# Reshaping a nanobody against a cold-shock domain

Our target was a cold-shock domain (CSD) protein from an unclassified Frigoribacterium.

Target sequence: MDDAAPLGQFQGEYQVGTVRWFNRELGWGFIVADGNGQELFADKLFTLPKRTLLHTGQRVSFRVHTFRTGPAAVDIVPAPQSET

The site lay mostly on its strands, where aromatic W21, W28, F30, F41 and F67 sat alongside charged R20, E39 and D43.

We began with this nanobody, numbered sequentially: EVQLLESGGGLVQAGDSLRLSCAASGRTFSIVLMGWFRQAPGKEREFVAAISRIIGSTYYADSVKGRFTISRDNAKNTVYLQMNSLKPEDTAIYYCAASELGRVRSGSENDYANYWGQGTQVTVSS

This is the structural model for those sequences.
Amino acid sequence: MDDAAPLGQFQGEYQVGTVRWFNRELGWGFIVADGNGQELFADKLFTLPKRTLLHTGQRVSFRVHTFRTGPAAVDIVPAPQSET
Amino acid sequence: EVQLLESGGGLVQAGDSLRLSCAASGRTFSIVLMGWFRQAPGKEREFVAAISRIIGSTYYADSVKGRFTISRDNAKNTVYLQMNSLKPEDTAIYYCAASELGRVRSGSENDYANYWGQGTQVTVSS
Repeated sequence: MDDAAPLGQFQGEYQVGTVRWFNRELGWGFIVADGNGQELFADKLFTLPKRTLLHTGQRVSFRVHTFRTGPAAVDIVPAPQSET
Repeated sequence: EVQLLESGGGLVQAGDSLRLSCAASGRTFSIVLMGWFRQAPGKEREFVAAISRIIGSTYYADSVKGRFTISRDNAKNTVYLQMNSLKPEDTAIYYCAASELGRVRSGSENDYANYWGQGTQVTVSS
């Protein structure tokens, strides 16, 4: 079972950051948030649209959702104002 | 610091099943991914399977898809690798591996593990 998203939509303010590293074959990686430098787990299941593969160095917009097991980036989209 | 302890290896016949366990201890709260690699004699270590501790997503090498299943028991900080329909080609030392938040290095898409177990031998005879 790879559908970990809750039934409702995620909440919170959008933030921007940079994909620190992304394994395109497996579909996961890490994003570093601009504001606080927080490193967040990122999975292709939480991109918009789902299964969008990210690139290392890509600028992205996202929300932070704290699962019981830890924080992750969700609702991930490209940030069109950045060249990353 | 995190320690990983594998168990469940052994000698089985082709077609049999085995279940490997990897228990994590120590400061495990920052572990975001756990999984398995294997190394056959004379070969490079290769990725087998991993599971996200945060969202539960699973990842498999093509060579084991459909035969191996990774799962987790968060209460025990343990991951399991259920290996079905074993083949002689699966013979290897299986290593548990874990990735820690904030410690994943850039540069190599396959070099994400921060901690390694000592390995458990799986031998599949024909």

Every structure and binding change you will meet came from computation, with nothing measured. Each candidate was built on the best design so far and judged against it, and swaps always name nanobody residues.

## L33M + L101G + Y112W

The first candidate changed L33 in CDR1 and L101 and Y112 in CDR3. Their old contacts were unknown, since the starting design could not be placed reliably.

Following these swaps, the target was predicted to be bound better, and we kept all three. M33 lay against target W28 and F41, W112 against W21 and W28, and G101 grazed F30 and E39. Tryptophan's broad ring plausibly suited that aromatic surface, though no swap could be credited alone.

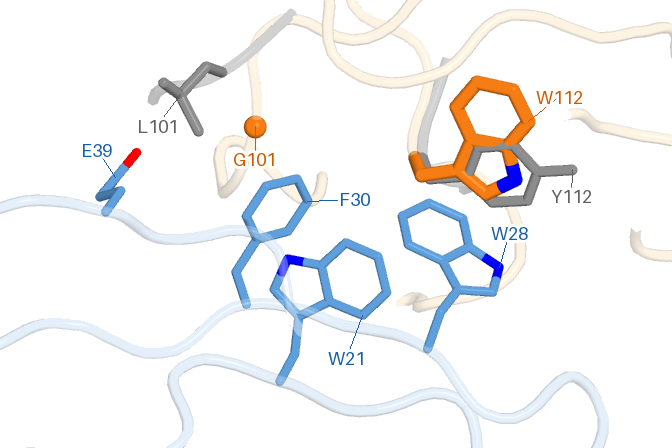
Y112W and L101G beside target W21, W28, F30 and E39, with old side chains gray, new ones orange and target residues blue. The close-ups each come from a single predicted structure, whose polar contacts are dashed; the description keeps to bonds found in a majority of the models.

## S52F

In CDR2, S52 rested against the target's F41.

The predicted effect of S52F on binding was a large reduction, leaving no reliable pose. Pairing two aromatic rings sounds attractive, but there was probably too little room.

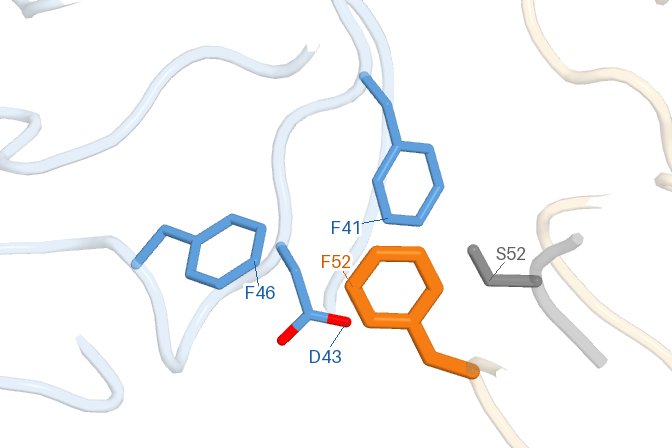
S52F beside target F41, D43 and F46.

## V32L + I54E + I55R

V32 in CDR1 touched target F30. In CDR2, I54 met target F41, F67 and G70, its backbone hydrogen-bonding to T69, while I55 met F41, D43, F46 and F67.

Under these swaps, predicted affinity fell steeply, and the pose became uncertain. Burying two charges among phenylalanines was a likely cost.

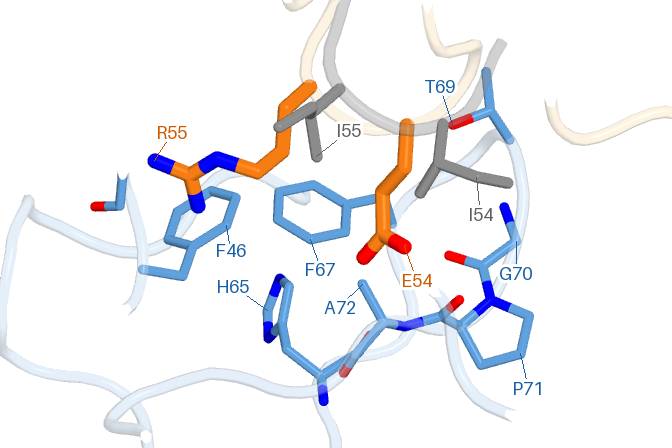
I54E and I55R, overlaid on the earlier pose, near target F46, F67 and T69.

## Y59F + S99D + G101D

Y59 in CDR2 leaned on target L26 and W28 and hydrogen-bonded to D43. In CDR3, S99 and G101 brushed target F30, with G101 also near E39.

These swaps rendered the nanobody a far weaker binder in the model, with no dependable placement. Phenylalanine lacks tyrosine's hydrogen-bonding hydroxyl, and target E39 may have repelled the aspartates.

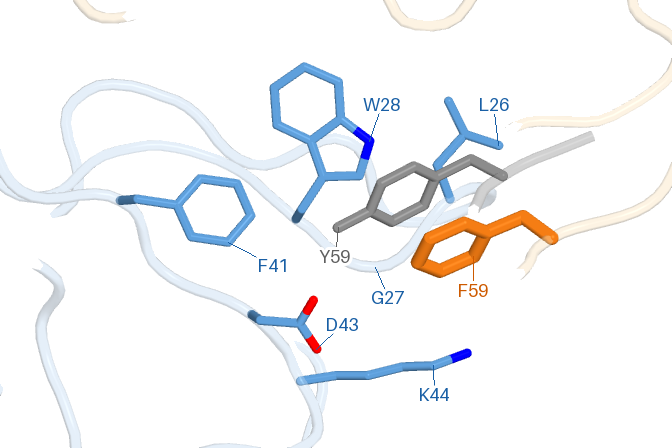
Y59F beside target L26, W28 and D43.

## S52N + I54H + I55G

All three CDR2 residues touched the target's F41, and both isoleucines reached F67.

When these swaps were introduced, predicted binding was greatly weakened and no clear pose emerged. Polar groups and a missing side chain probably dismantled a hydrophobic cluster.

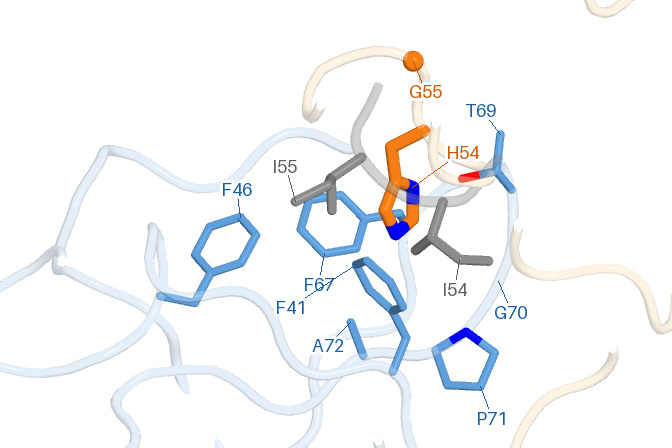
I54H and I55G, overlaid on the earlier pose, near target F41, F46 and F67.

## G101P + G102A + N110D

In CDR3, G101 skimmed target F30 and E39, G102's backbone hydrogen-bonded to R20 and E39, and N110 grazed N23.

Following these swaps, the target was expected to be bound about equally well, so we left them behind. P101 and V104 now packed against target F30, and V104 gained a backbone bond to R20. But A102 lost glycine's hydrogen bonds, and E109 lost one to target T56. Gains and losses may have cancelled.

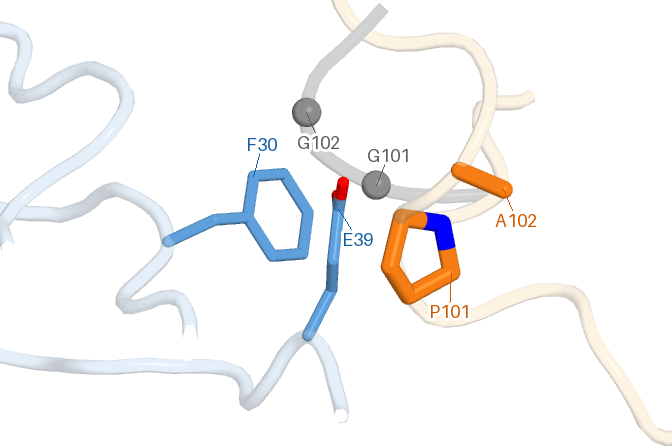
G102A and G101P near target F30 and E39, with the old binder overlaid on the new pose.

## M33V

M33 sat against the target's W28 and F41.

The computed effect of M33V on binding was an improvement, and we carried it forward. Valine kept both partners. Elsewhere, E109 gained contact with target F22, while R53 lost a backbone bond to T69. Perhaps a compact, less flexible side chain fitted more easily; the contacts alone did not explain it.

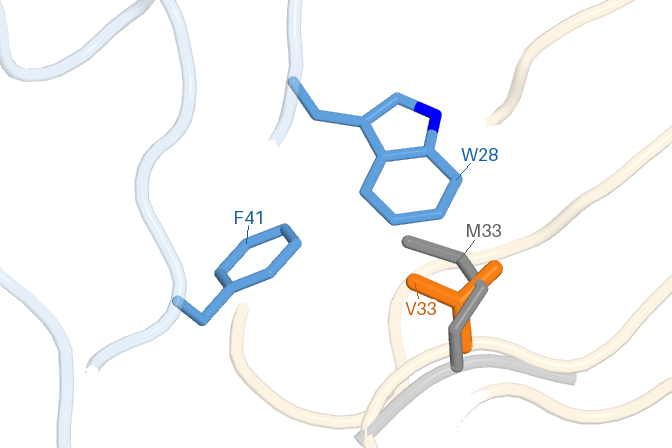
M33V beside target W28 and F41.

## V32L + G101F + G102Q

V32 now touched target F30 and F41, G101 grazed F30 and E39, and G102's backbone bonded to W21 and E39.

Under these swaps, modelled affinity dropped sharply. F101 reached target F30, E39 and L40, but L32 lost F41, Q102 held no lasting contact, and E109 lost F22 and T56. The added bulk may have displaced the loops.

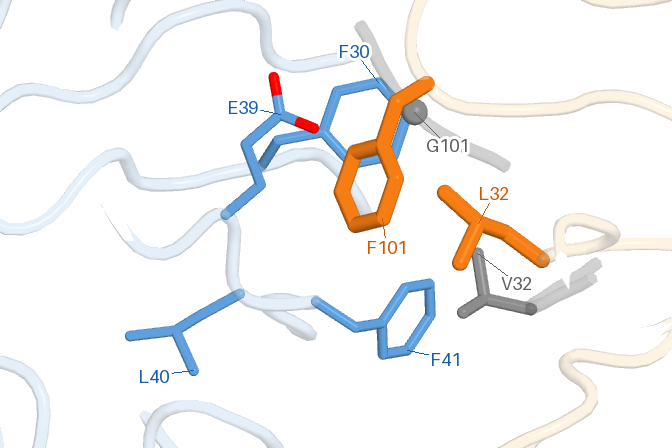
G101F and V32L beside target F30, E39, L40 and F41.

## S57K + Y59L + V104N

S57 in CDR2 brushed target D43 and L45, Y59 met L26, W28 and D43, and V104 in CDR3 lay against W21.

These swaps made the nanobody much less potent at binding, by prediction, and its position became unclear. Losing tyrosine's ring and hydroxyl, along with valine's nonpolar surface, may have outweighed any attraction between lysine and target D43.

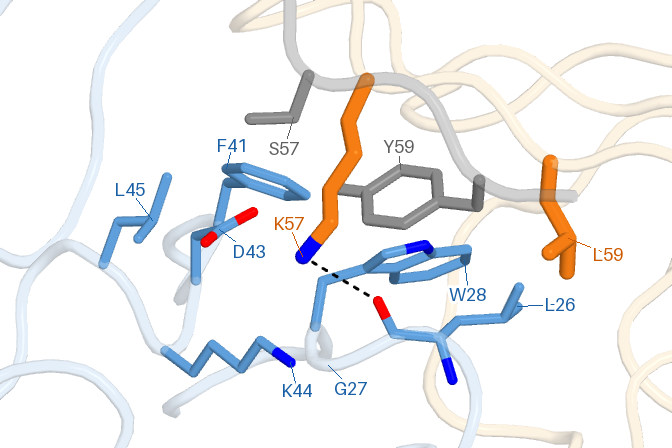
Y59L and S57K near target L26, W28, D43 and L45.

## V33I + I55G + S99I

V33 touched target W28 and F41, I55 met F41, D43, F46 and F67, and S99 skimmed W21, W28 and F30.

With these swaps introduced, computed binding was severely weakened, and no trustworthy pose remained. Removing I55's side chain was one suspect, though either new isoleucine could have caused crowding.

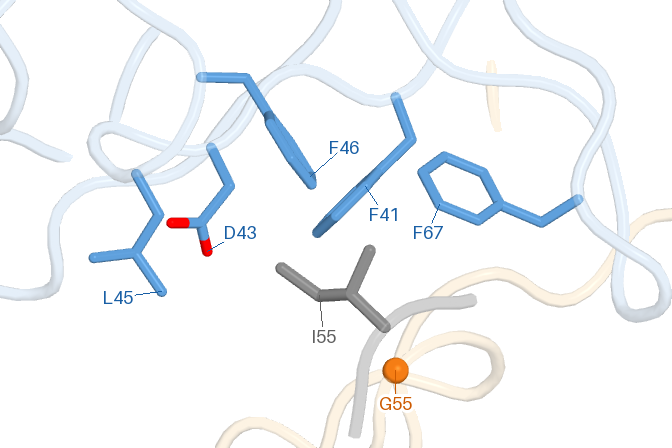
I55G, overlaid on the earlier pose, near target F41, F46 and F67.

## I55V + Y59W + E100D

I55 and Y59 both contacted target D43 and neighboring aromatics, while E100 in CDR3 lightly touched F30 and E39.

Following these swaps, the target was predicted to be bound far worse, without a settled pose. Each swap looked conservative, but valine has less reach and tryptophan has no hydroxyl, so precise fit may have mattered.

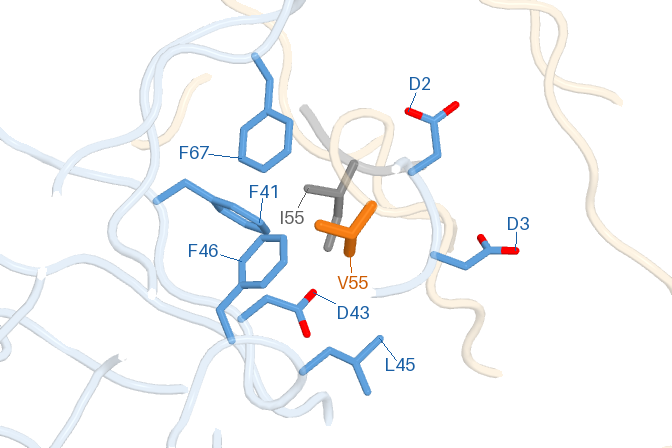
I55V beside target F41, D43, F46 and F67.

## S52T + S99R + N110Q

S52 touched target F41, S99 grazed W21, W28 and F30, and N110 brushed N23 and E25.

The modelled effect on binding was a large reduction, and the nanobody could not be placed. All three side chains grew, and a long, charged arginine may have fitted poorly among the target's rings.

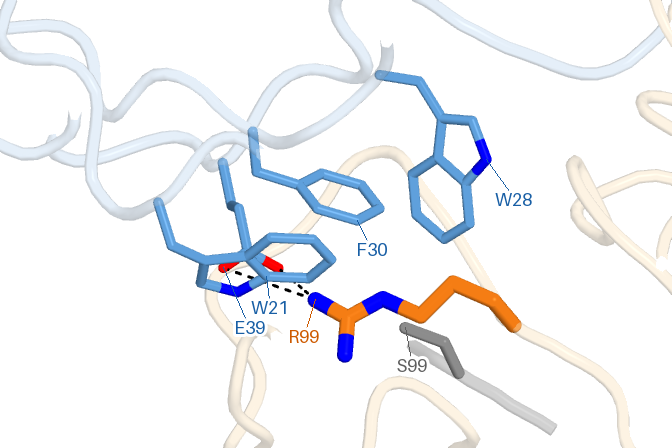
S99R near target W21, W28, F30 and E39.

## V32T + I54V + I55D

These three residues all contacted target F41, with V32 also on F30 and both isoleucines on F67.

Under these swaps, expected affinity went far down, and the pose was uncertain. Each removed nonpolar surface, and D55 would presumably have faced the like charge of target D43.

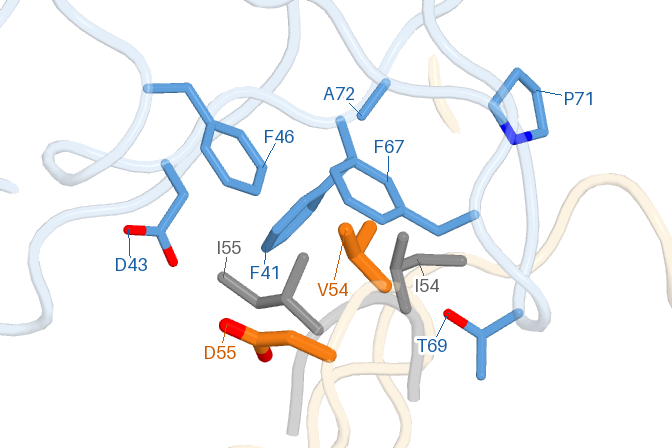
I54V and I55D near target F41, D43 and F67.

## I55K + Y59W + G102V

I55 lay among the target's phenylalanines, Y59 hydrogen-bonded to D43, and G102's backbone bonded to W21 and E39.

These swaps left a much weaker predicted binder with no convincing pose. Lysine might have paired with target D43, but probably packed less well, and valine may have restricted the backbone at 102.

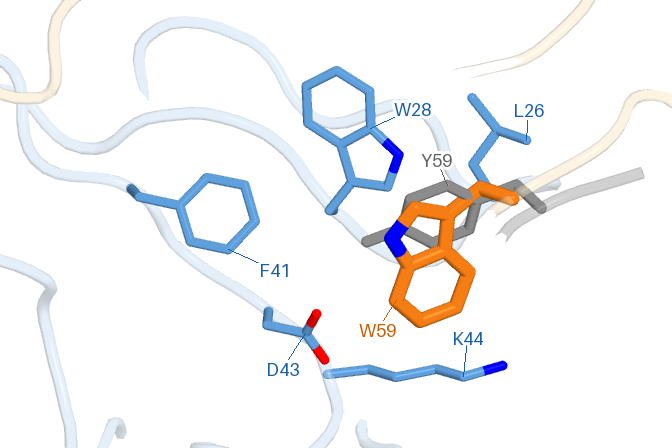
Y59W beside target L26, W28 and D43.

## F29S + S99V + G101L

F29 in CDR1 had no lasting target contact. S99 and G101 only skimmed the surface around target F30.

When these swaps were introduced, predicted binding was greatly improved, and we kept them. V99 packed against target F30, and L101 against F30, E39 and P71, while S29 made no steady contact. Backbone bonds formed from R53, R103 and V104 to target T69, E39 and R20, respectively, although G102 lost W21 and E109 lost F22 and T56.

Covering F30 with nonpolar side chains probably helped. Notice that L101 restored the starting residue, so its value may have depended on its neighbors.

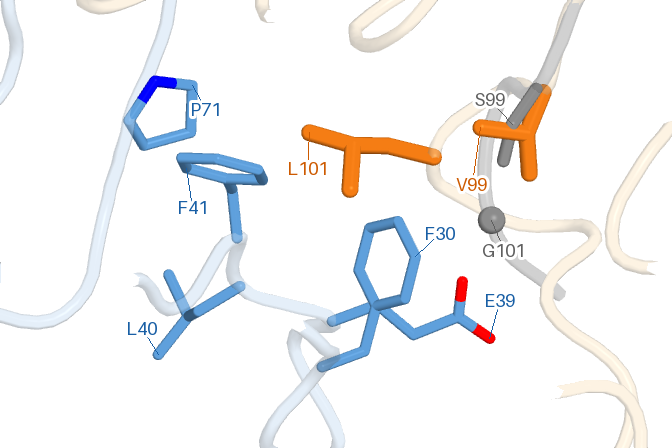
G101L and S99V near target F30, E39 and P71, with the old binder overlaid on the new pose.

## S52R + I54F + Y59H

S52 touched target F41, I54 met F41, F67, G70 and T69, and Y59 contacted L26, W28 and D43.

Following these swaps, the target was expected to be bound much less well, with no reliable pose. Arginine and phenylalanine may have crowded CDR2, while histidine lacks tyrosine's reach.

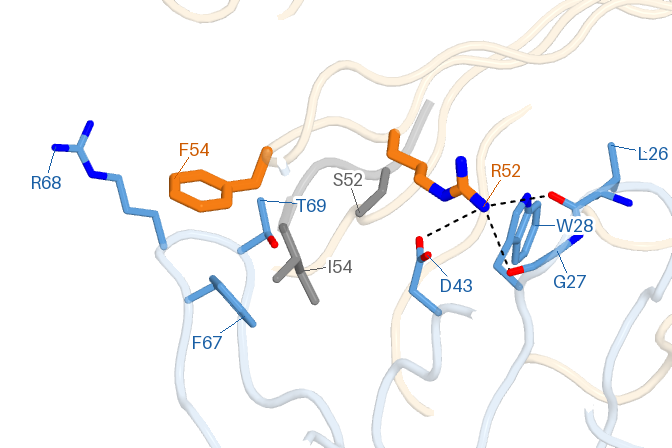
I54F and S52R near target W28, D43, F67 and T69.

## What the target wanted

The best design overall carried F29S + L33V + S99V + Y112W relative to the start, with far better predicted binding and a confidently modelled interface.

Final sequence: EVQLLESGGGLVQAGDSLRLSCAASGRTSSIVVMGWFRQAPGKEREFVAAISRIIGSTYYADSVKGRFTISRDNAKNTVYLQMNSLKPEDTAIYYCAAVELGRVRSGSENDWANYWGQGTQVTVSS

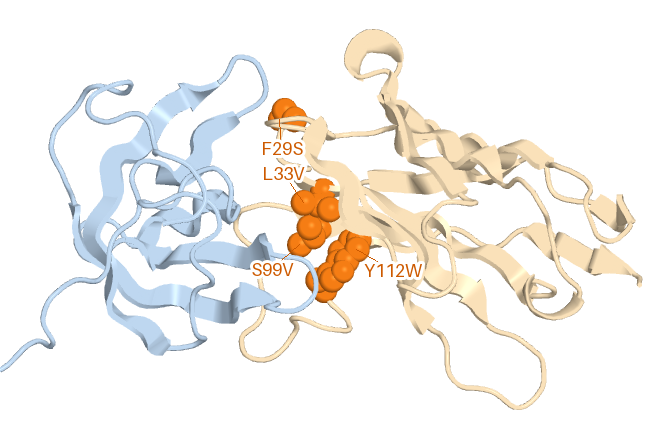
The final complex, with the target pale blue, the binder pale orange and side chains differing from the start as orange spheres.

So what should you take away? The predictions favored nonpolar cover for the target's aromatic face: V32, V99 and L101 on target F30, compact V33 on W28 and F41, and W112 on W21 and W28. They also favored CDR3 backbone bonds from G102 through R105 to target R20, W21 and E39.

In CDR2, they favored a small S52, isoleucines at 54 and 55 against target F41 and F67, and Y59 with its ring on L26 and W28 and its hydrogen bond to D43. Every candidate altering these positions lost its predicted pose, though only S52F was tested alone. The computed results argued against bulk at 52, charges in the hydrophobic cluster, large residues at 102 and new acids near target E39 or D43.